Binding a protein surface means persuading it to give up the water that covers it. The site considered here mixes helices with an extended stretch at the start of the chain, and offers hydrocarbon side chains, polar groups and bare backbone close together. A binder has to meet each with suitable chemistry, and with a shape that fits.

The target is the hydrogen peroxide-inducible genes activator from Pseudomonadota, in a sequence that may cover only one domain: MTTLNLGNLATFRLVVQRGSFSAAADALGISQPAVSLQVRQLEQFLQTRLLERTGRGIKATAAGMALLAHSGRSIGR

The binder is a nanobody of 126 residues, which starts as: QVQLVESGGGLVQAGDSLRLSCAASGRISGRSLMGWFRQALGKEREFVAVISWSSGRTYYTDSVKGRFTISRDNAKNTVYLQMNSLKPEDTAVYYCARIDIGRLSGSTQIKLELYWGQGTQVTVSS

Co-folded model of the target and the binder:
């Protein structure tokens, strides 16, 4: 069993919601490298990619969507 | 104590099918995701499929869509992976995984708990 820091899931959710690391960073009031690190830590914990790049931006992978659907928080939709 | 026990791996030829099983000890929470990851020799472990324990909703990595089907049996605390049209690229150790999503008592903090099985080898020869 392992346990992950609260903030990483919220950060990941916002990156998906806004479609970019920079937009999420602006909304959170932190640097883009800090956002990227928090998402990477979550991906390392779960041993899978949670985001993928498209030609026009970023979207959740199937694993990322599964995690978002089963988190304890609403994503504003 | 959570324990996950996989079975059903083996050696097959391309085009064959296999069915993997993973039995969980203890009660599985409705806030659990259960499923499968795999790790090929010399590669990192990768996501294959998960199922929501409560809703039965399923999620698959793209390379297995249409070939693999994840399902669950609540009464047996067991998750299954039906693998059809197997390819040599599917050769890997397949790990059962359980991801529990909960809240720390008296807090807004969310915790993730991750449990792994021992793995079962699937080998697909051409």
């Amino acid at each position: 069993m392992t346990t992950l820091n609260l903030g990483n899931l919220a950060t990941f959710r916002l990156v998906v919601q806004r479609g970019s690391f920079s937009a999420a960073a602006d909304a959170l009031g932190i640097s883009q490298p800090a956002v990227s690190l928090q998402v990477r830590q979550l991906e390392q914990f779960l041993q899978t990619r949670l985001l993928e790049r498209t030609g026009r931006g970023i979207k959740a992978t199937a694993a990322g969507m599964a995690l978002l659907a089963h988190s304890g928080r609403s994503i504003g939709r | 104590q959570v324990q996950l026990v996989e079975s059903g791996g083996g050696l097959v030829q391309a085009g064959d099918s296999l069915r993997l099983s993973c039995a969980a000890s203890g009660r599985i929470s409705g806030r659990s995701l259960m499923g499968w990851f795999r790790q090929a020799l010399g590669k990192e472990r990768e996501f294959v499929a998960v199922i929501s324990w409560s809703s039965g909703r399923t999620y698959y990595t793209d390379s297995v869509k249409g070939r693999f089907t994840i399902s669950r049996d609540n009464a047996k605390n067991t998750v299954y992976l039906q693998m059809n049209s197997l390819k040599p690229e599917d050769t890997a150790v397949y790990y059962c995984a359980r991801i529990d999503i909960g809240r720390l008592s008296g807090s807004t903090q969310i915790k993730l708990e991750l449990y792994w099985g021992q793995g079962t080898q699937v080998t697909v020869s051409s």

Residues are numbered sequentially along each chain, without an antibody numbering scheme. All structures and effects described here come from computational prediction, and real binding may differ. Each round alters the parent sequence, meaning the best design so far, and is judged against it.

At the outset, the binder's CDR3 loop lies against the target's Met1, Leu6, Leu9, Phe45 and Leu67. CDR1 and CDR2 face the target helix carrying Met65, Ala66 and His70, while the framework residues Phe37, Phe47 and Trp116 rest against the target nearby.

What happens when Gln109 in the binder's CDR3 changes to Ala? Predicted affinity stays about the same. Neither the long polar glutamine nor the small alanine keeps a lasting contact with the target, so trimming the side chain appears to remove nothing the interface uses. The parent sequence stays as it is.

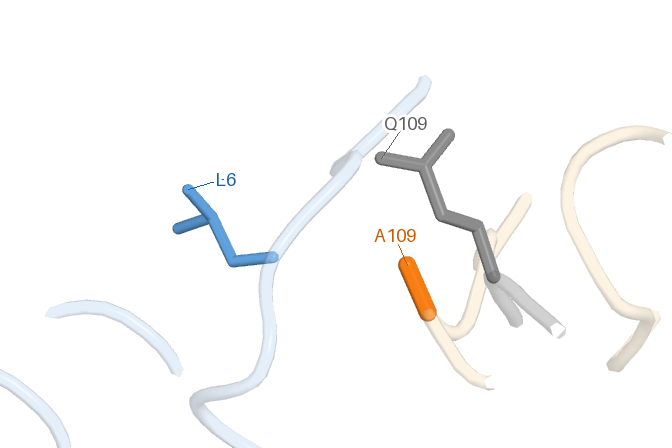
Gln109 to Ala near the target's Leu6, with the old side chain in gray, the new one in orange and target residues in blue. Dashes in these pictures mark polar contacts in a single prediction; the description keeps to bonds found in a majority of the models.

What about the next residue in CDR3, changing Ile110 to Leu? The design is expected to be a stronger binder. Isoleucine lies against the target's Leu6 and Leu9, whereas leucine keeps only Leu6, so added contact does not explain the gain. The two are isomers, but leucine branches one carbon farther from the backbone. That may let the loop settle more comfortably, and in later models the backbone of Leu110 hydrogen-bonds with that of the target's Leu6. Leu110 joins the parent sequence.

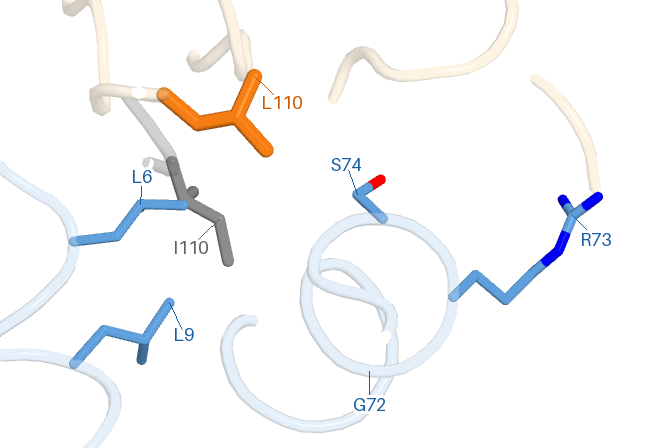
Ile110 to Leu, with the target's Leu6, Leu9, Gly72, Arg73 and Ser74.

How does the design respond to Gly30 to Ser in CDR1? Predicted affinity is essentially unchanged. Replacing glycine restricts the backbone and adds a hydroxyl group, but neither residue engages the target in any sustained way. The change is not kept.

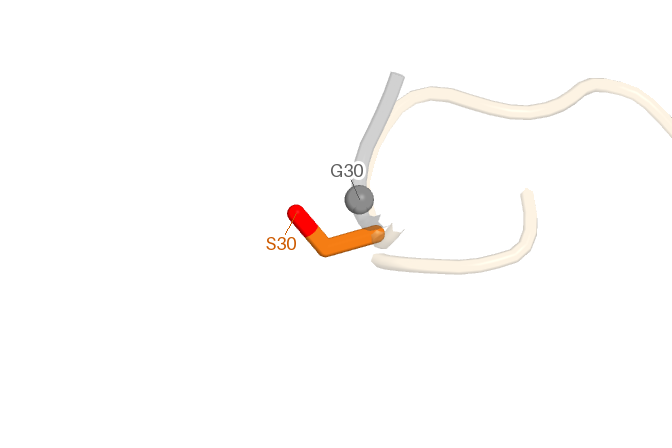
Gly30 to Ser, with no target residue close enough to be drawn.

What comes of pairing Ser32 to Tyr in CDR1 with Ile101 to Val in CDR3? The result is about as good a predicted binder as the parent sequence. Tyrosine, for all its size, only grazes the target's His70, as serine does. The shorter valine meets the target's Ser74, where isoleucine meets Ser71. One small polar neighbor is exchanged for another, and neither change is carried forward.

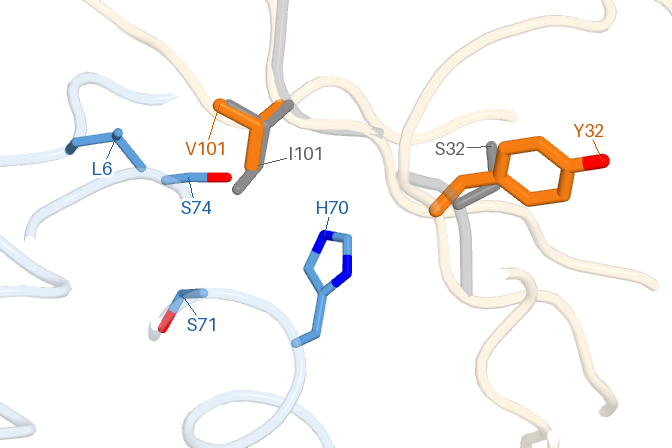
Ser32 to Tyr and Ile101 to Val, with the target's Leu6, His70, Ser71 and Ser74.

And if Leu33 in CDR1 changes to Glu while Ile99 in CDR3 changes to Leu? Predicted affinity decreases. Leu33 covers the target's Ala66 and His70, but glutamate retains only His70. Leu99 keeps isoleucine's contact with the target's Leu46 and also reaches His70. Elsewhere, the binder's Tyr59 picks up the target's Ala69, and its Leu114 picks up Leu46.

These additions do not make up for whatever is lost. A carboxylate is costly to strip of water, so placing one beside a largely nonpolar helix face is a plausible cause, although the paired changes prevent a firm assignment. Both are dropped.

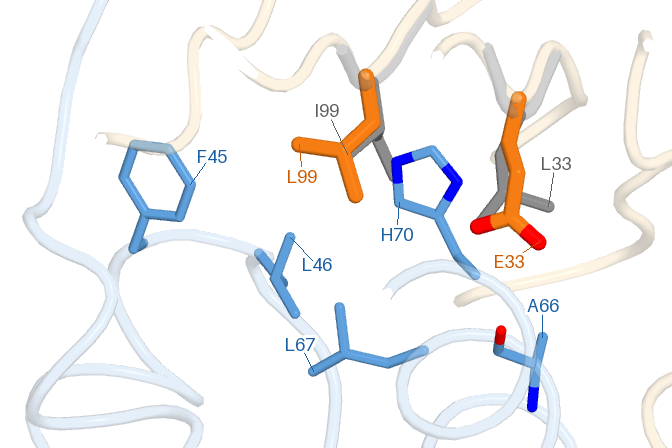
Leu33 to Glu and Ile99 to Leu, with the target's Phe45, Leu46, Ala66, Leu67 and His70.

How does Leu33 to Asn fare together with Ile101 to His? The design is expected to be a much weaker binder, and it can no longer be placed reliably on the target. In the parent sequence, Leu33 sits on the target's Ala66 and His70, and Ile101 on Ser71. Making both hydrocarbon side chains polar may undermine the fit along this helix, but there are no trustworthy new contacts to inspect, and neither change can be blamed alone. The parent sequence stands.

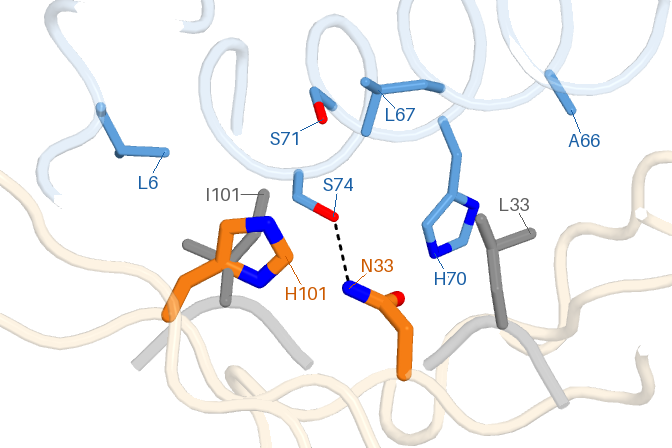
Leu33 to Asn and Ile101 to His, with the target's Leu6, Ala66, Leu67, His70, Ser71 and Ser74.

What does Leu112 to Asn do in CDR3? Predicted affinity decreases sharply, and the modelled complex has no dependable arrangement. Leu112 does two jobs: its backbone hydrogen-bonds to the backbone of the target's Leu4, and its side chain nestles against the target's Leu6 and Phe45. Asparagine is similar in size and has the same backbone groups, but brings an amide into these oily surroundings. Since this is the only change, the binder seems to depend heavily on a nonpolar side chain here. Leu112 stays.

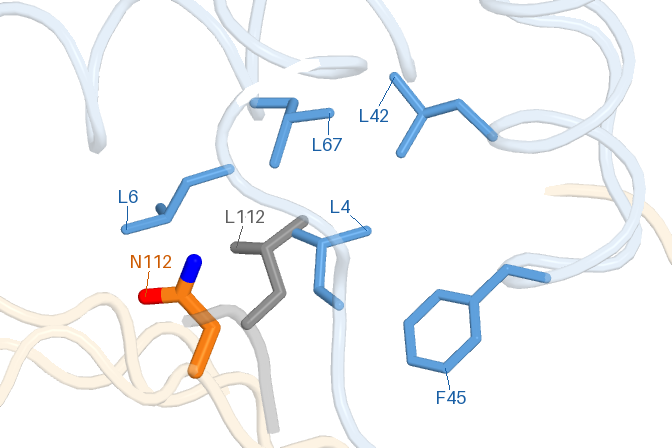
Leu112 to Asn, with the target's Leu4, Leu6, Leu42, Phe45 and Leu67.

Does it matter if Ser52 in CDR2 changes to Thr? Predicted affinity holds about level. Ser52 hydrogen-bonds to the target's His70 in the starting design, but in the current parent sequence it has no persistent partner on the target, and neither does threonine. The binder's Tyr59 gains a contact with the target's Ala62, without evident benefit. The parent sequence keeps its serine.

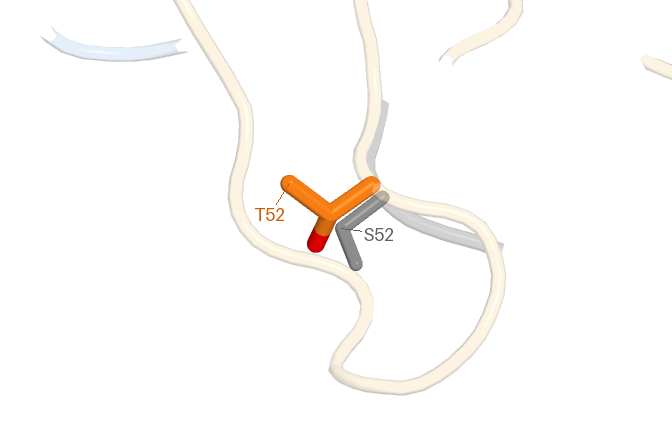
Ser52 to Thr, with no target residue near enough to appear.

What follows from Ser54 to Ile, also in CDR2? The design is neither a better nor a poorer predicted binder to any clear degree. A hydrophobic side chain helps binding chiefly when it has a surface to bury itself against, and isoleucine, like serine, finds no regular contact with the target here. The change is set aside.

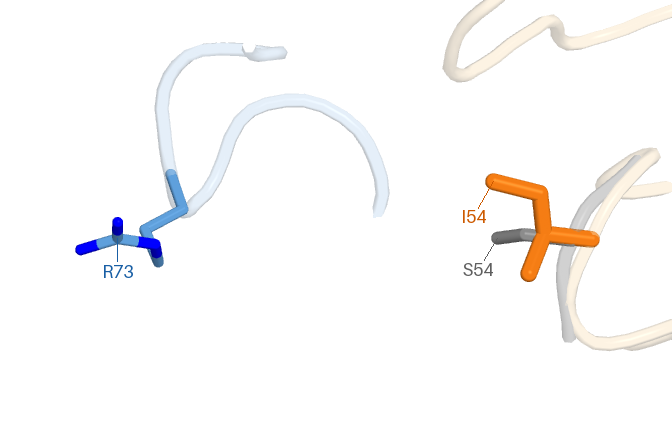
Ser54 to Ile, shown with the target's Arg73.

How does the design take to Leu112 to Trp in CDR3? It is expected to be a weaker binder. Tryptophan preserves the backbone hydrogen bond to the target's Leu4 and the contacts with Leu6 and Phe45, and extends its reach to Leu4, Leu9 and Leu67. The binder's Ile101 also gains the target's Leu6, but its Leu33 loses Ala66.

Touching more residues is evidently not the same as fitting better. The bulky indole may wedge the partners into a less favorable arrangement. Together with the asparagine result, this suggests that position 112 needs both a nonpolar character and a moderate size. Leucine is retained.

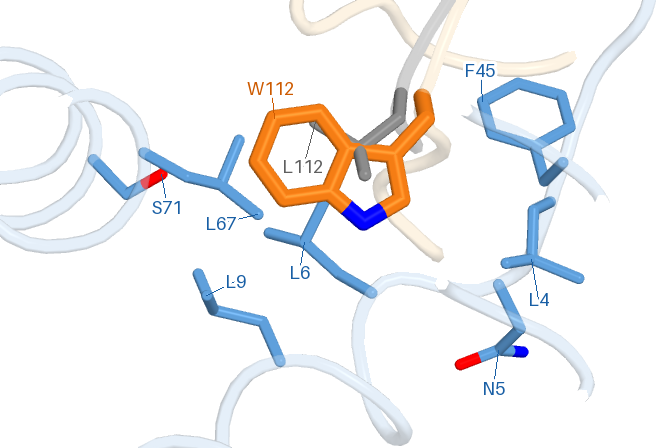
Leu112 to Trp, with the target's Leu4, Asn5, Leu6, Leu9, Phe45, Leu67 and Ser71.

What is the effect of Lys111 to Val, one step back along CDR3? Predicted affinity increases. Lysine lies against the target's Leu4, while valine contacts both Thr3 and Leu4, and the binder's Ile101 now reaches the target's Ile75. Valine branches next to the backbone and favors an extended strand. That probably suits a residue whose neighbors hydrogen-bond to the target's own strand, and a compact, uncharged side chain may also be easier to settle there than a flexible lysine. Val111 enters the parent sequence alongside Leu110.

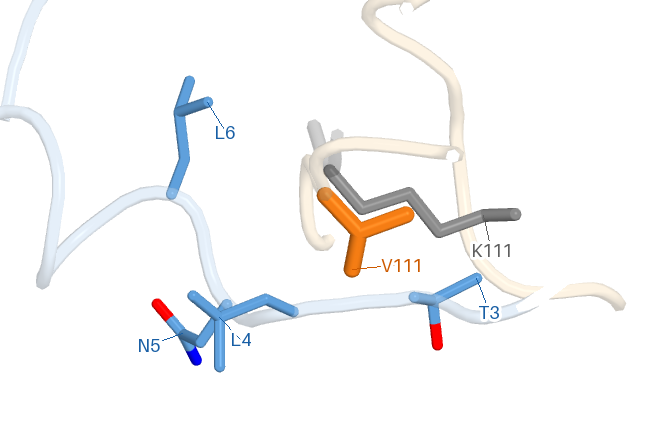
Lys111 to Val, with the target's Thr3, Leu4, Asn5 and Leu6.

Where does Ser32 to Trp in CDR1 lead? Predicted affinity shows no clear movement. Like serine and tyrosine, tryptophan merely brushes the target's His70. The binder's Ile101 loses the target's Ser71 and Ile75 at no apparent cost, which suggests that those contacts contribute little. The parent sequence is left unchanged.

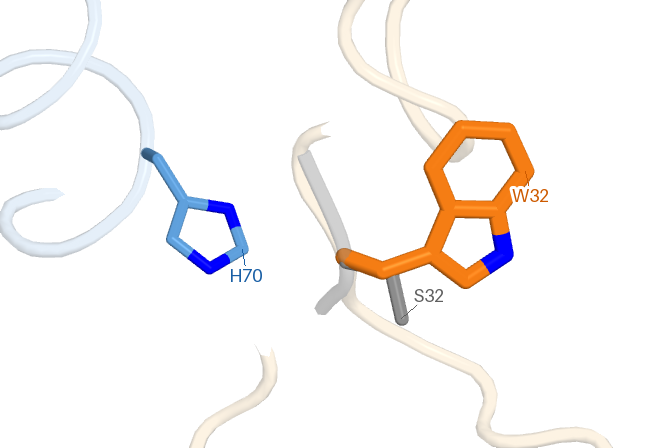
Ser32 to Trp, shown with the target's His70.

And Val111 to Trp in CDR3? This gives a poorer predicted binder. Tryptophan keeps valine's contact with the target's Thr3 but gives up Leu4, and the binder's Ile101 parts from the target's Ile75. Of the three residues tried at 111, the compact one does best, so a close fit against the strand seems to matter more than hydrophobic bulk. Val111 remains.

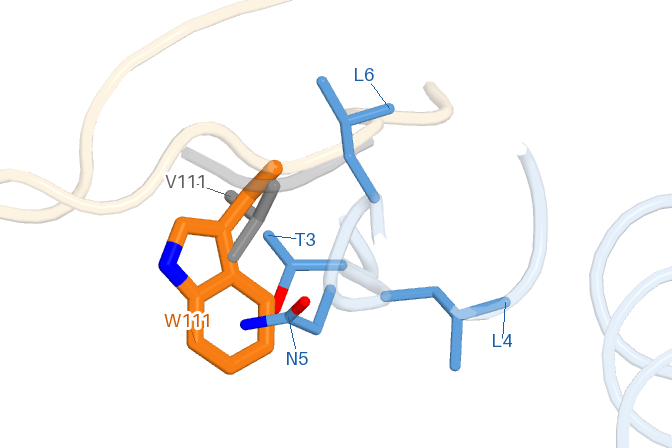
Val111 to Trp, with the target's Thr3, Leu4, Asn5 and Leu6.

What happens when Tyr59 in CDR2 changes to Ile? Predicted affinity decreases. Tyrosine rests on the target's Met65 and Ala66, and isoleucine keeps both while adding Ala62, so the list of neighbors does not account for the decline. Possibly a flat aromatic ring covers this shallow, alanine-rich surface better than a short branched chain can. The parent sequence keeps Tyr59.

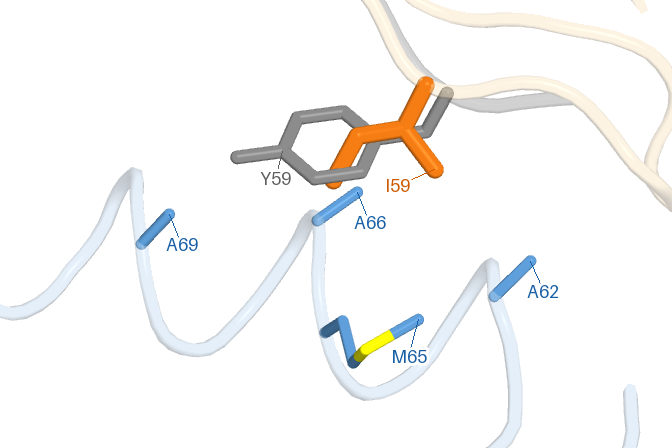
Tyr59 to Ile, with the target's Ala62, Met65, Ala66 and Ala69.

What if Ser32 to Trp in CDR1 and Ser52 to Thr in CDR2 are made together? The design is expected to be a stronger binder, although each change made little difference alone. Trp32 still only skims the target's His70, while Thr52 lightly touches Ala66, which serine does not. The binder's Tyr59 gains the target's Ala62, and its Ile101 loses Ser71 and Ile75.

These small shifts do not clearly explain the improvement. The two side chains may jointly adjust how the loops sit on the helix, though Thr52 was tried alone only before Val111 was present. The credit goes to the combination, and both changes join the parent sequence.

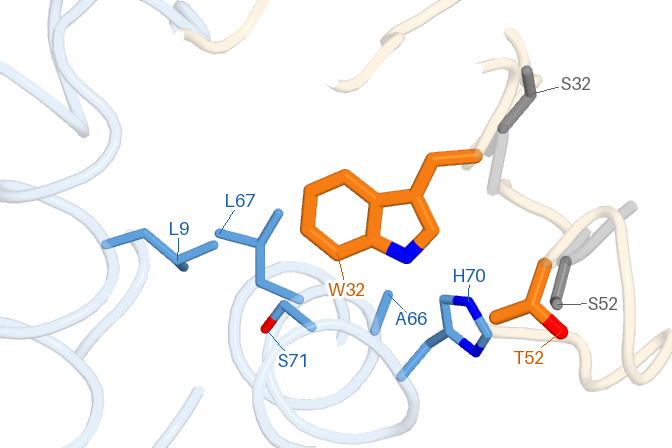
Ser32 to Trp and Ser52 to Thr, with the target's Leu9, Ala66, Leu67, His70 and Ser71.

How does Leu33 to Phe in CDR1 turn out? The result is a poorer predicted binder. Leu33 now sits against the target's Leu67, and phenylalanine contacts both Leu67 and Ala66. The framework's Phe47 and Trp116 gain the target's Ala62 and Gln47 respectively, while Tyr59 loses Ala62. This reshuffling suggests that the larger, rigid ring nudges the binder into a less favorable position. Leu33 stays, since no design with a polar or aromatic replacement has matched its parent sequence.

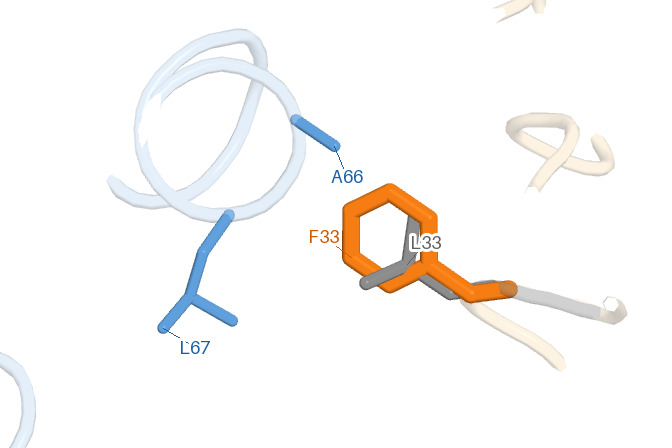
Leu33 to Phe, with the target's Ala66 and Leu67.

What results from Leu110 to Glu together with Glu113 to Ser, both in CDR3? Predicted affinity decreases. Glu110 still meets the target's Leu6, but the backbone hydrogen bond that Leu110 makes with it is gone. Ser113 gives up glutamate's contact with the target's Met1 and only glances off Thr2, Thr3 and Phase45's ring, that is, the side of Phe45's position in the site. The binder's Ile101 regains the target's Ser71. A charge beside Leu6 and a shorter side chain beside Met1 could each loosen the strand pairing, and this round cannot separate them. Neither change is kept.

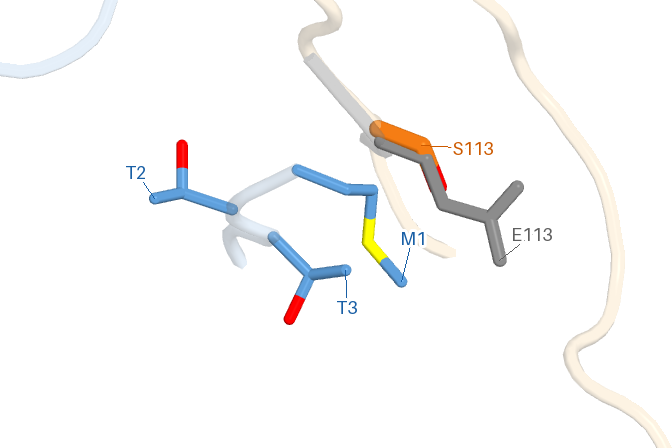
Glu113 to Ser, with the target's Met1, Thr2 and Thr3.

The best design overall carries Ser32 to Trp, Ser52 to Thr, Ile110 to Leu and Lys111 to Val. It is a far better predicted binder than the starting design, and its interface is modelled with confidence.

Its sequence is: QVQLVESGGGLVQAGDSLRLSCAASGRISGRWLMGWFRQALGKEREFVAVITWSSGRTYYTDSVKGRFTISRDNAKNTVYLQMNSLKPEDTAVYYCARIDIGRLSGSTQLVLELYWGQGTQVTVSS

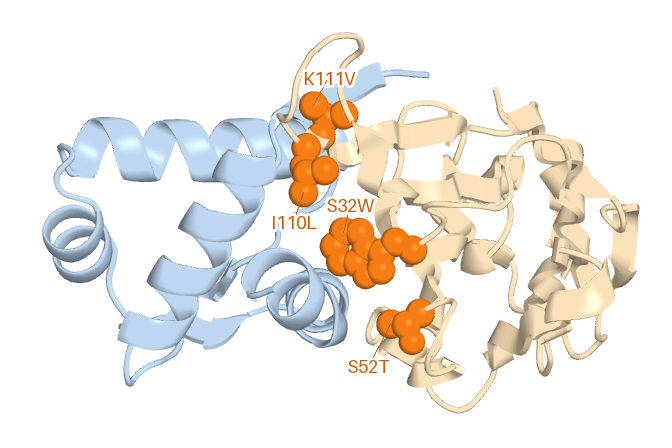
The whole final complex, with the target in pale blue, the binder in pale orange and the side chains that differ from the start as orange spheres.

The predictions favor a binder whose CDR3 runs as a strand beside the start of the target chain, with backbone hydrogen bonds from Leu110, Leu112 and Leu114 to the target's Leu6, Leu4 and Thr2 respectively. Position 112 is best served by a medium-sized aliphatic side chain against the target's Leu6 and Phe45. Leucine is preferred at 110 and compact valine at 111. The binder's Leu114 also covers Phe45, while Glu113 and Tyr115 meet the target's Met1.

On the helical side, the predictions favor leucine at 33 against the target's Leu67 and tyrosine at 59 over Ala62, Met65 and Ala66, supported by Trp32 and Thr52 in combination. The changes tried at 30, 54 and 109 offer little. What to avoid is a polar side chain at 112, probably polar or charged ones at 33 and 110, and large rings at 33, 111 and 112, where the models appear to reward fit over bulk.